Engineer: The target is a DUF3168 domain-containing protein from Alcaligenaceae: MLLIDVRNWVVAALPADYLAMFSWVESSRPEDATSRYCIVQQTGGAGPVVETRYPRFRVVLLGKRNERSDAQKIMEDIDALLQTAMGDAVPCGAASIRAITEPVGPGFTTENRAWAQVDFEIII

The starting design is a nanobody, numbered sequentially like the target: QVQLQESGGGLVQPGGSLRLSCAASGRTISDGYVSWFRQAPGKEREFVAVAIFFVGKTFYADSVQGRFTVSRDDAKNTVYLQMNSLKPEDTAVYYCAILYNDEDEGRSYYWGQGTQVTVSS

Co-folded model of the target and the binder:
């Protein structure tokens, strides 16, 4: 499953204090206030050419709730993820992965989580 | 349905060791984030460790780093917490928890009932 293979690639590249999600919904649980997240979503991509496909994915990093100072870590970690795409490791079943944007951020949610994002394209 | 059962708690002297077990049924531990938490009387539950087995990473709270180790036995679908160099401050009920994050169903948390660890001086 390509989305899970991309999630695993992202989680492998990030520090262990990120919890991977496929969509973001804020919650009231105390554990969620001090957790960081990475959100992995498929954003479409160019259609197939012969048997080759070019799916695109967005990765969003979220910092701790009500901790705007987390923005520095978020920006450092999203840049490190972008650097990993320049290396040899690829998602399972992919021929290649590349970043198609520079990092966007930092921004802040209404709950004062810092965020940043990068989009990737995969050849399969 | 996922069910978790902790075992291995008990009374131990300071400096001693203990190994906790968390046996899971219903779903493989390798698909989730497996965590240990602890709660001392009158205190809030605190994070101890998390294992992300599908990428082979672990993370520990500063208070236990270097003393506690998480491991697993896939054949038994069981996670272990090896606790070494125990201190009176480690006295608590220890809980295992698993977070699964599914594309269609979102986040699912499962908690064990807890096992008591007492470090007496």
């Amino acid at each position: 499953m390509l989305l899970i293979d991309v999630r695993n690639w992202v989680v492998a590249a990030l520090p262990a204090d990120y919890l991977a999600m496929f969509s973001w919904v804020e919650s009231s649980r105390p554990e969620d206030a001090t957790s960081r997240y990475c959100i992995v979503q498929q954003t479409g991509g160019a259609g197939p050419v012969v048997e080759t496909r070019y799916p695109r994915f967005r990765v969003v990093l979220l910092g701790k709730r009500n901790e705007r100072s987390d923005a520095q870590k978020i920006m450092e970690d999203i840049d490190a993820l972008l650097q990993t795409a320049m290396g040899d490791a690829v998602p399972c079943g992919a021929a290649s992965i590349r970043a198609i944007t520079e990092p966007v951020g930092p921004g802040f949610t209404t709950e004062n989580r810092a965020w940043a994002q990068v989009d990737f394209e995969i050849i399969i | 349905q996922v069910q978790l059962q902790e075992s291995g708690g008990g009374l131990v002297q300071p400096g001693g060791s203990l190994r906790l077990s968390c046996a899971a049924s219903g779903r493989t531990i390798s698909d989730g984030y497996v965590s240990w938490f602890r709660q001392a009387p009158g205190k809030e539950r605190e994070f101890v460790a998390v294992a992300i087995f599908f990428v082979g990473k672990t993370f520990y709270a500063d208070s236990v780093q270097g003393r506690f180790t998480v491991s697993r036995d896939d054949a038994k679908n069981t996670v272990y917490l090896q606790m070494n160099s125990l201190k009176p401050e480690d006295t608590a009920v220890y809980y295992c928890a698993i977070l699964y994050n599914d594309e269609d169903e979102g986040r699912s948390y499962y908690w064990g009932q807890g096992t008591q660890v007492t470090v007496s001086s």

How does it sit?

Analyst: CDR2 covers the target helix carrying Arg7, Asn8, Val11 and Ala12, while CDR1 and CDR3 meet the target strand from Leu19 to Met21. CDR3 also reaches toward the target's Arg29 and Asp32. These structures and all the binding outcomes are predictions, with no measurements behind them.

Engineer: What does histidine in place of Phe54 do to binding?

Analyst: It sharply impairs predicted binding. In CDR2, Phe54 rests against the target's Arg7 and Val11. The variant has no reliable pose, but histidine is probably too polar for that surface.

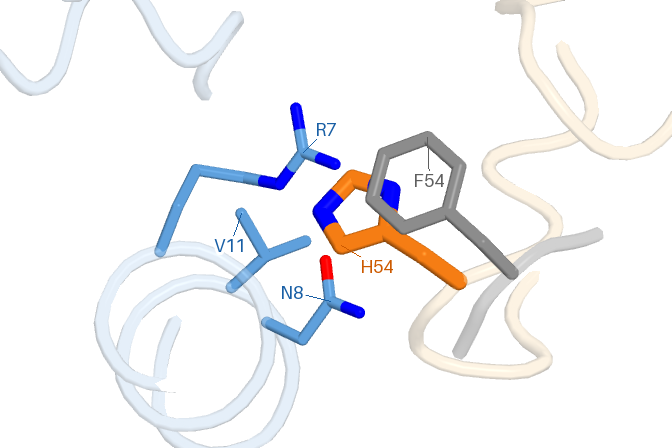
Histidine in place of Phe54, overlaid on the parent's pose near Arg7, Asn8 and Val11, with the old side chain gray, the new orange and target residues blue. Here and below, any dashes link polar atoms that lie close in one sampled model; the text follows the consensus of the predictions, so the two can differ.

Engineer: Is tryptophan in place of Ile52 tolerated?

Analyst: No, much of the predicted affinity is lost. Ile52, also in CDR2, fits against the target's Val11 and Ala16. The variant cannot be placed with confidence, and the large ring may simply lack room.

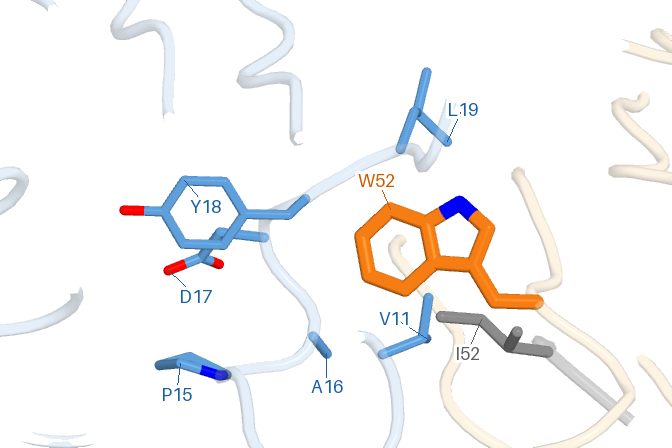
Tryptophan in place of Ile52, near target Val11, Ala16 and Leu19.

Engineer: Would you keep leucine in place of Phe54?

Analyst: Drop it; predicted binding suffers badly, and the pose is uncertain. Leucine is hydrophobic, so taken with histidine, this suggests the target's Arg7 and Val11 suit a broad, nonpolar ring.

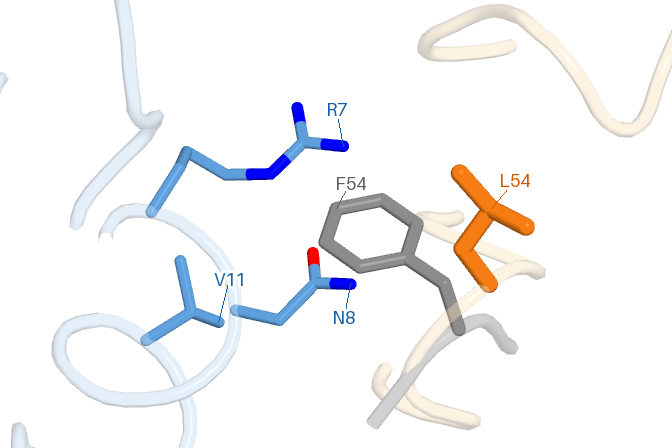
Leucine in place of Phe54, near target Arg7, Asn8 and Val11.

Engineer: How would tyrosine in place of Asn101 affect engagement?

Analyst: It weakens modelled engagement. In CDR3, Asn101 hydrogen-bonds to the target's Ala20 backbone and touches Met21. No dependable pose emerges, but a bulky ring seems unlikely to reproduce that short polar link.

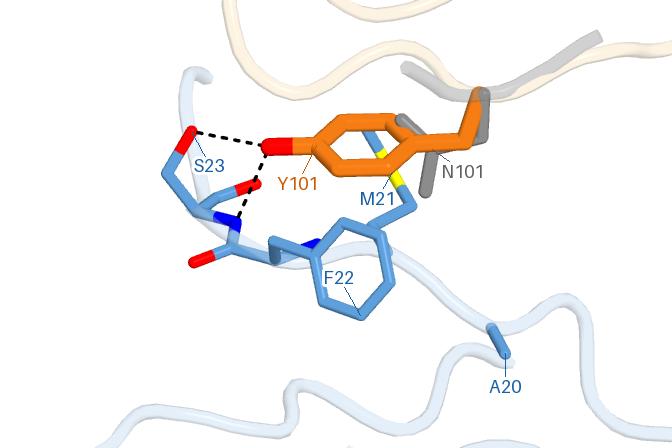
Tyrosine in place of Asn101, near target Ala20, Met21 and Phe22.

Engineer: Is alanine in place of Val55 worth synthesizing for tighter binding?

Analyst: No, it is predicted to bind worse. Val55 in CDR2 nestles against the target's Asn8, Val11 and Ala12. The variant's placement is unresolved, though a lone methyl would presumably cover less of that helix.

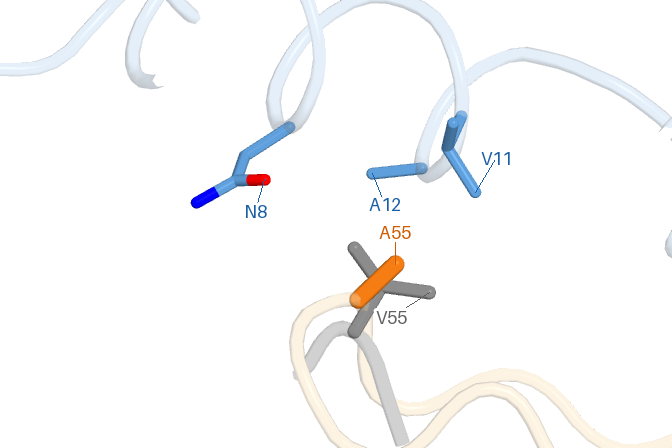
Alanine in place of Val55, near target Asn8, Val11 and Ala12.

Engineer: Explain what phenylalanine in place of Tyr109 does.

Analyst: It impairs computed binding. Tyr109 in CDR3 leans on the target's Arg29. The change removes only a hydroxyl that has no identified hydrogen bond to the target, and the new pose is unreliable, so the contacts don't explain the loss.

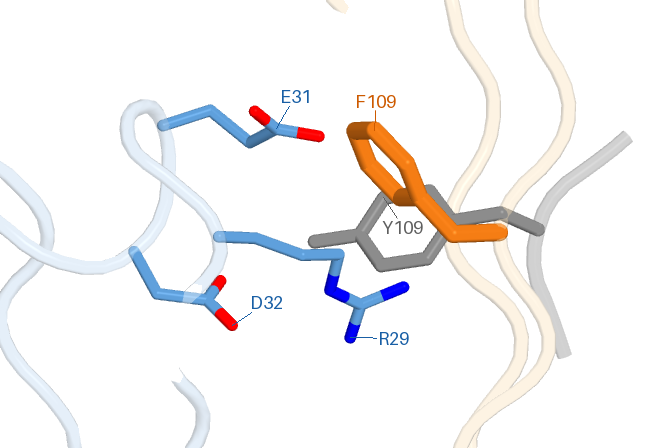
Phenylalanine in place of Tyr109, near target Arg29, Glu31 and Asp32.

Engineer: Is histidine in place of Tyr109 tolerated?

Analyst: No, predicted affinity falls, again without a trustworthy pose. Neither a nonpolar ring nor a smaller polar one substitutes, so tyrosine's combination of reach and polarity may matter beside the target's Arg29.

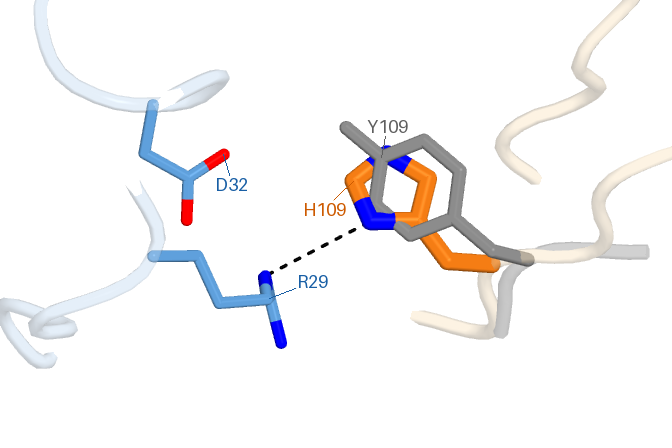
Histidine in place of Tyr109, near target Arg29 and Asp32.

Engineer: Keep or drop aspartate in place of Arg107?

Analyst: Keep it; predicted binding improves greatly, and this becomes the parent. In CDR3, Arg107 touches the target's Met21, forms a salt bridge with Asp32 and hydrogen-bonds to Tyr37 and the Val25 backbone, but sits near the like charge of Arg29. Aspartate gives up those polar links, lies against Met21 and Phe22, and hydrogen-bonds to the backbone of Phe22 and Ser23. A carboxylate suits backbone NH groups, and relieving the repulsion probably helps too.

Elsewhere, the binder's Asn101 gains a hydrogen bond to target Arg7, and Tyr33 reaches target Val11. The binder's Glu103 trades target Phe22 for Leu2, and Tyr109 leaves target Arg29.

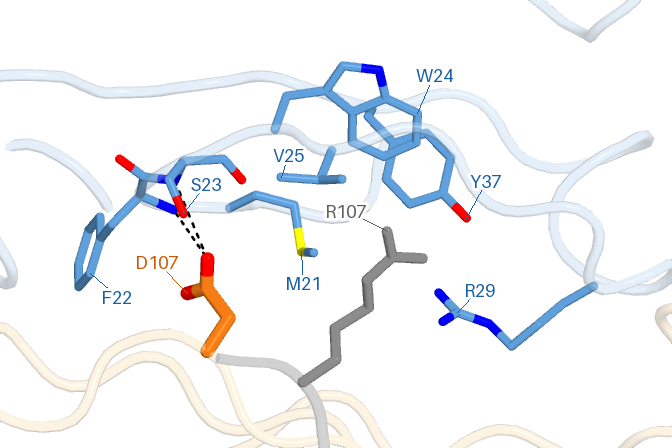
Aspartate in place of Arg107, near target Met21, Phe22, Ser23, Val25, Arg29 and Tyr37.

Engineer: How would glutamine in place of Tyr33 affect engagement?

Analyst: It strengthens predicted engagement, so the parent now carries both changes. In CDR1, Tyr33 touches the target's Val11, Leu19 and Ala20 and hydrogen-bonds to the Ala20 backbone. Glutamine keeps all but the Val11 contact. The slimmer side chain may let the nanobody settle better, since its framework Arg45 gains a salt bridge with target Glu31, and Phe47 a backbone hydrogen bond to target Thr34.

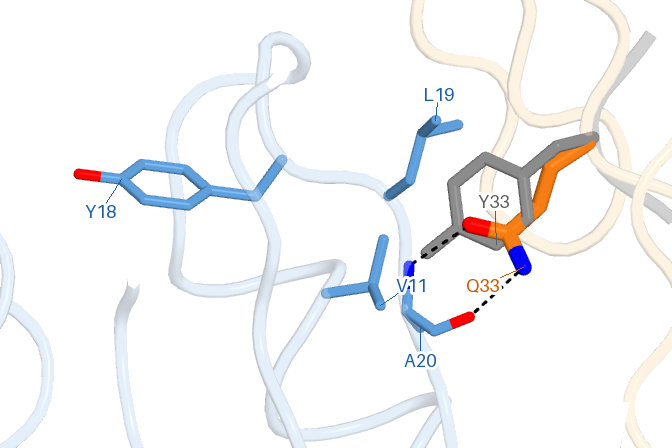
Glutamine in place of Tyr33, near target Val11, Leu19 and Ala20.

Engineer: Is isoleucine in place of Leu99 worth making?

Analyst: Probably not; computed binding looks unchanged, so leucine stays. Leu99 in CDR3 touches the target's Met21, and isoleucine keeps that while adding Leu19. Either aliphatic shape appears adequate for this hydrophobic patch.

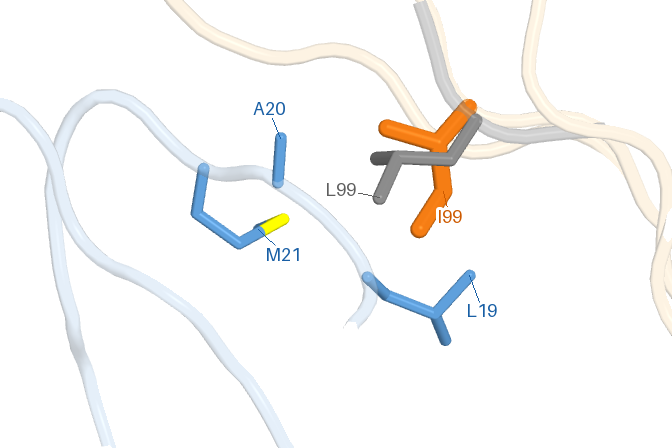
Isoleucine in place of Leu99, near target Leu19, Ala20 and Met21.

Engineer: What does tyrosine in place of Phe59 do?

Analyst: It leaves predicted binding about the same, and the parent stands. At this CDR2 position, both rings lie against the target's Ala16 and Asp17, and the added hydroxyl finds no partner on the target.

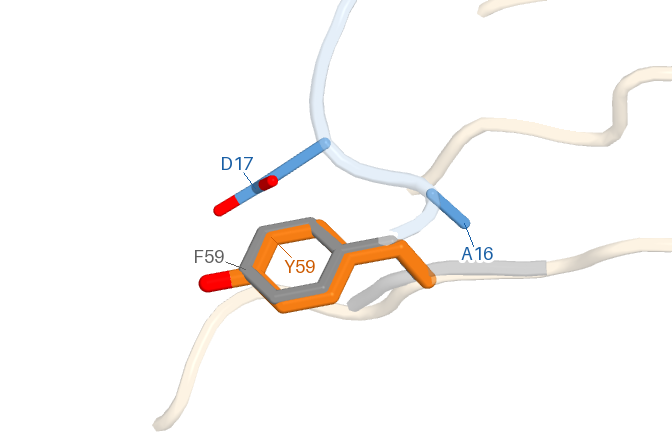
Tyrosine in place of Phe59, near target Ala16 and Asp17.

Engineer: Is leucine in place of Asn101 tolerated?

Analyst: No, predicted affinity drops steeply. In this parent, Asn101 hydrogen-bonds to the target's Arg7 and Ala20 backbone and touches Phe22. The variant's pose is in doubt, but leucine is similar in size and cannot make those bonds. Together with tyrosine, that points to a need for the compact amide.

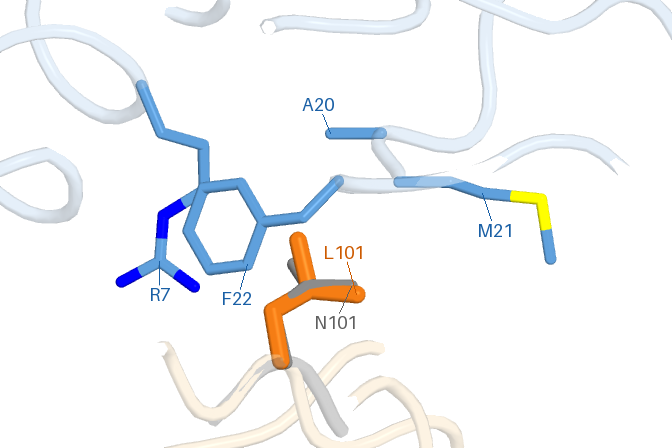
Leucine in place of Asn101, near target Arg7, Ala20, Met21 and Phe22.

Engineer: Would you keep tyrosine in place of Asp107?

Analyst: Drop it; modelled binding suffers heavily. Tyrosine retains only the contact with target Met21, losing the backbone bonds to Phe22 and Ser23. The binder's Arg45, Phe47 and Glu103 also lose contacts, suggesting the bulky ring disturbs the wider fit.

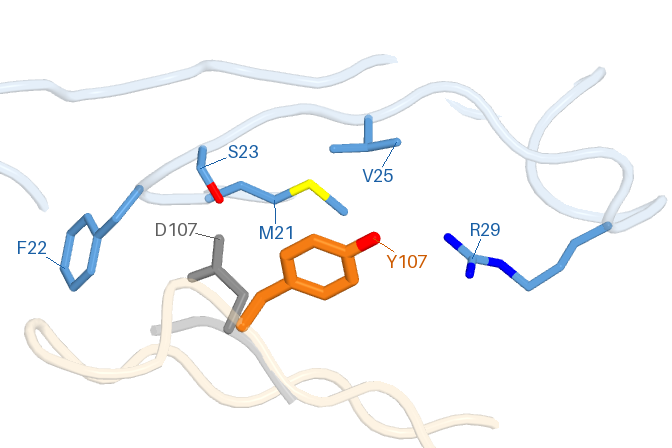
Tyrosine in place of Asp107, near target Met21, Phe22, Ser23 and Arg29.

Engineer: How would glutamine in place of Leu99 affect engagement?

Analyst: It greatly weakens predicted engagement. Glutamine gains a hydrogen bond to the target's Ala20 backbone but loses the contact with Met21, and the binder's Phe47 lets go of target Thr34. Since leucine and isoleucine both touch Met21, nonpolar cover there seems worth more than the new bond.

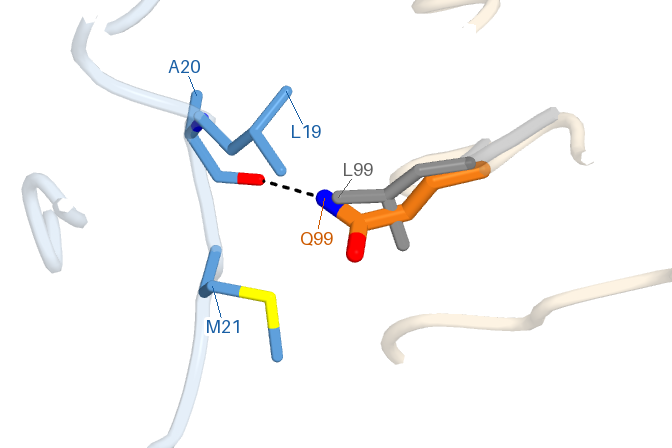
Glutamine in place of Leu99, near target Leu19, Ala20 and Met21.

Engineer: Is alanine in place of Glu103 worth synthesizing?

Analyst: Probably not; expected binding holds level, so glutamate stays. Glu103 in CDR3 touches the target's Met1, Leu3 and Ile4 and hydrogen-bonds to the backbone of the latter two. Alanine keeps only Met1, and the link from binder Phe47 to target Thr34 goes too. Those interactions apparently add little overall.

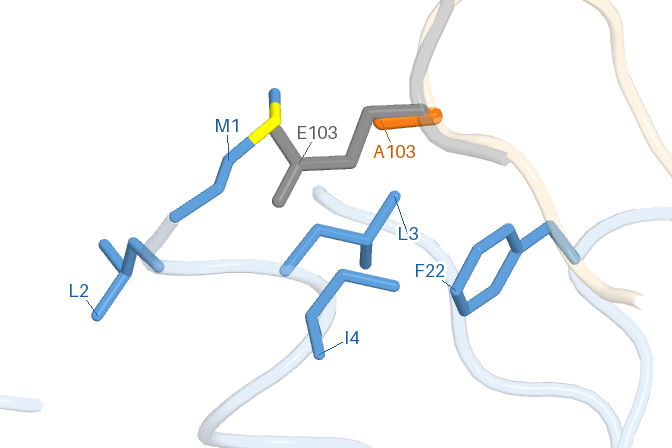
Alanine in place of Glu103, near target Met1, Leu3 and Ile4.

Engineer: What does serine in place of Asp107 do?

Analyst: It impairs predicted binding, though less than tyrosine. Serine still touches the target's Met21 and hydrogen-bonds to the Phe22 backbone, but loses Ser23. Being small and polar seems to help, while aspartate's charged, two-oxygen group likely holds this loop better.

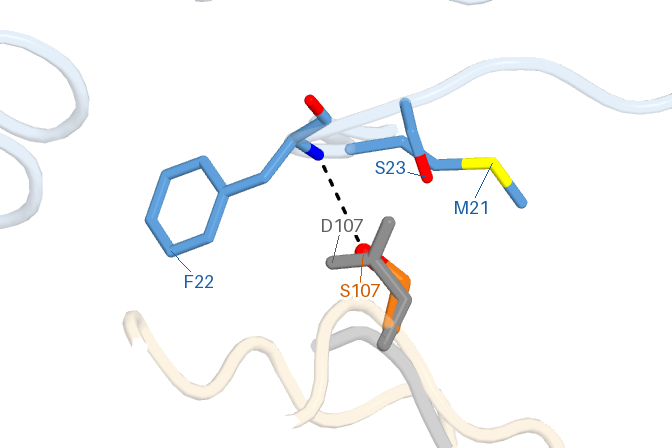
Serine in place of Asp107, near target Met21, Phe22 and Ser23.

Engineer: Which design comes out best?

Analyst: The one with aspartate in place of Arg107 and glutamine in place of Tyr33. It has a confidently modelled interface and is predicted to bind far better than the start: QVQLQESGGGLVQPGGSLRLSCAASGRTISDGQVSWFRQAPGKEREFVAVAIFFVGKTFYADSVQGRFTVSRDDAKNTVYLQMNSLKPEDTAVYYCAILYNDEDEGDSYYWGQGTQVTVSS

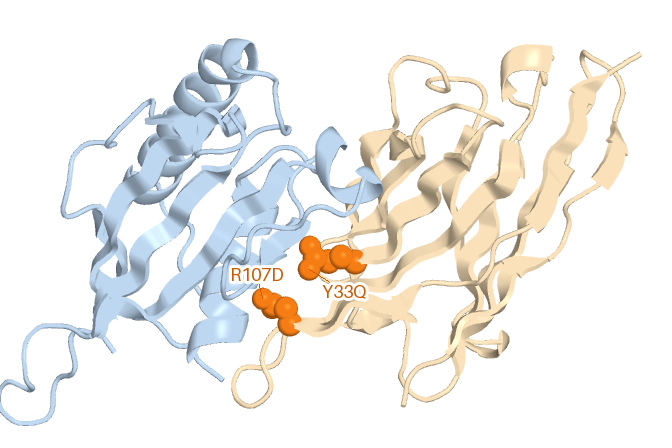
The final complex, with the target pale blue, the binder pale orange and the changed side chains as orange spheres.

Engineer: So what does this target want from a binder?

Analyst: The predictions favor nonpolar cover on its helix around Val11, supplied by the binder's Ile52, Phe54 and Val55, and an aliphatic residue at binder position 99 against target Met21. They also favor polar side chains that meet the target's backbone: Gln33 and Asn101 at Ala20, and Asp107 at Phe22 and Ser23. Binder positions 59 and 103 look more forgiving, while Tyr109 is preferred in the starting design for unclear reasons.

They disfavor bulky rings at binder positions 52, 101 and 107, smaller side chains at 54 and 55, leucine at 101, a polar residue at 99, and arginine at 107, near the target's Arg29.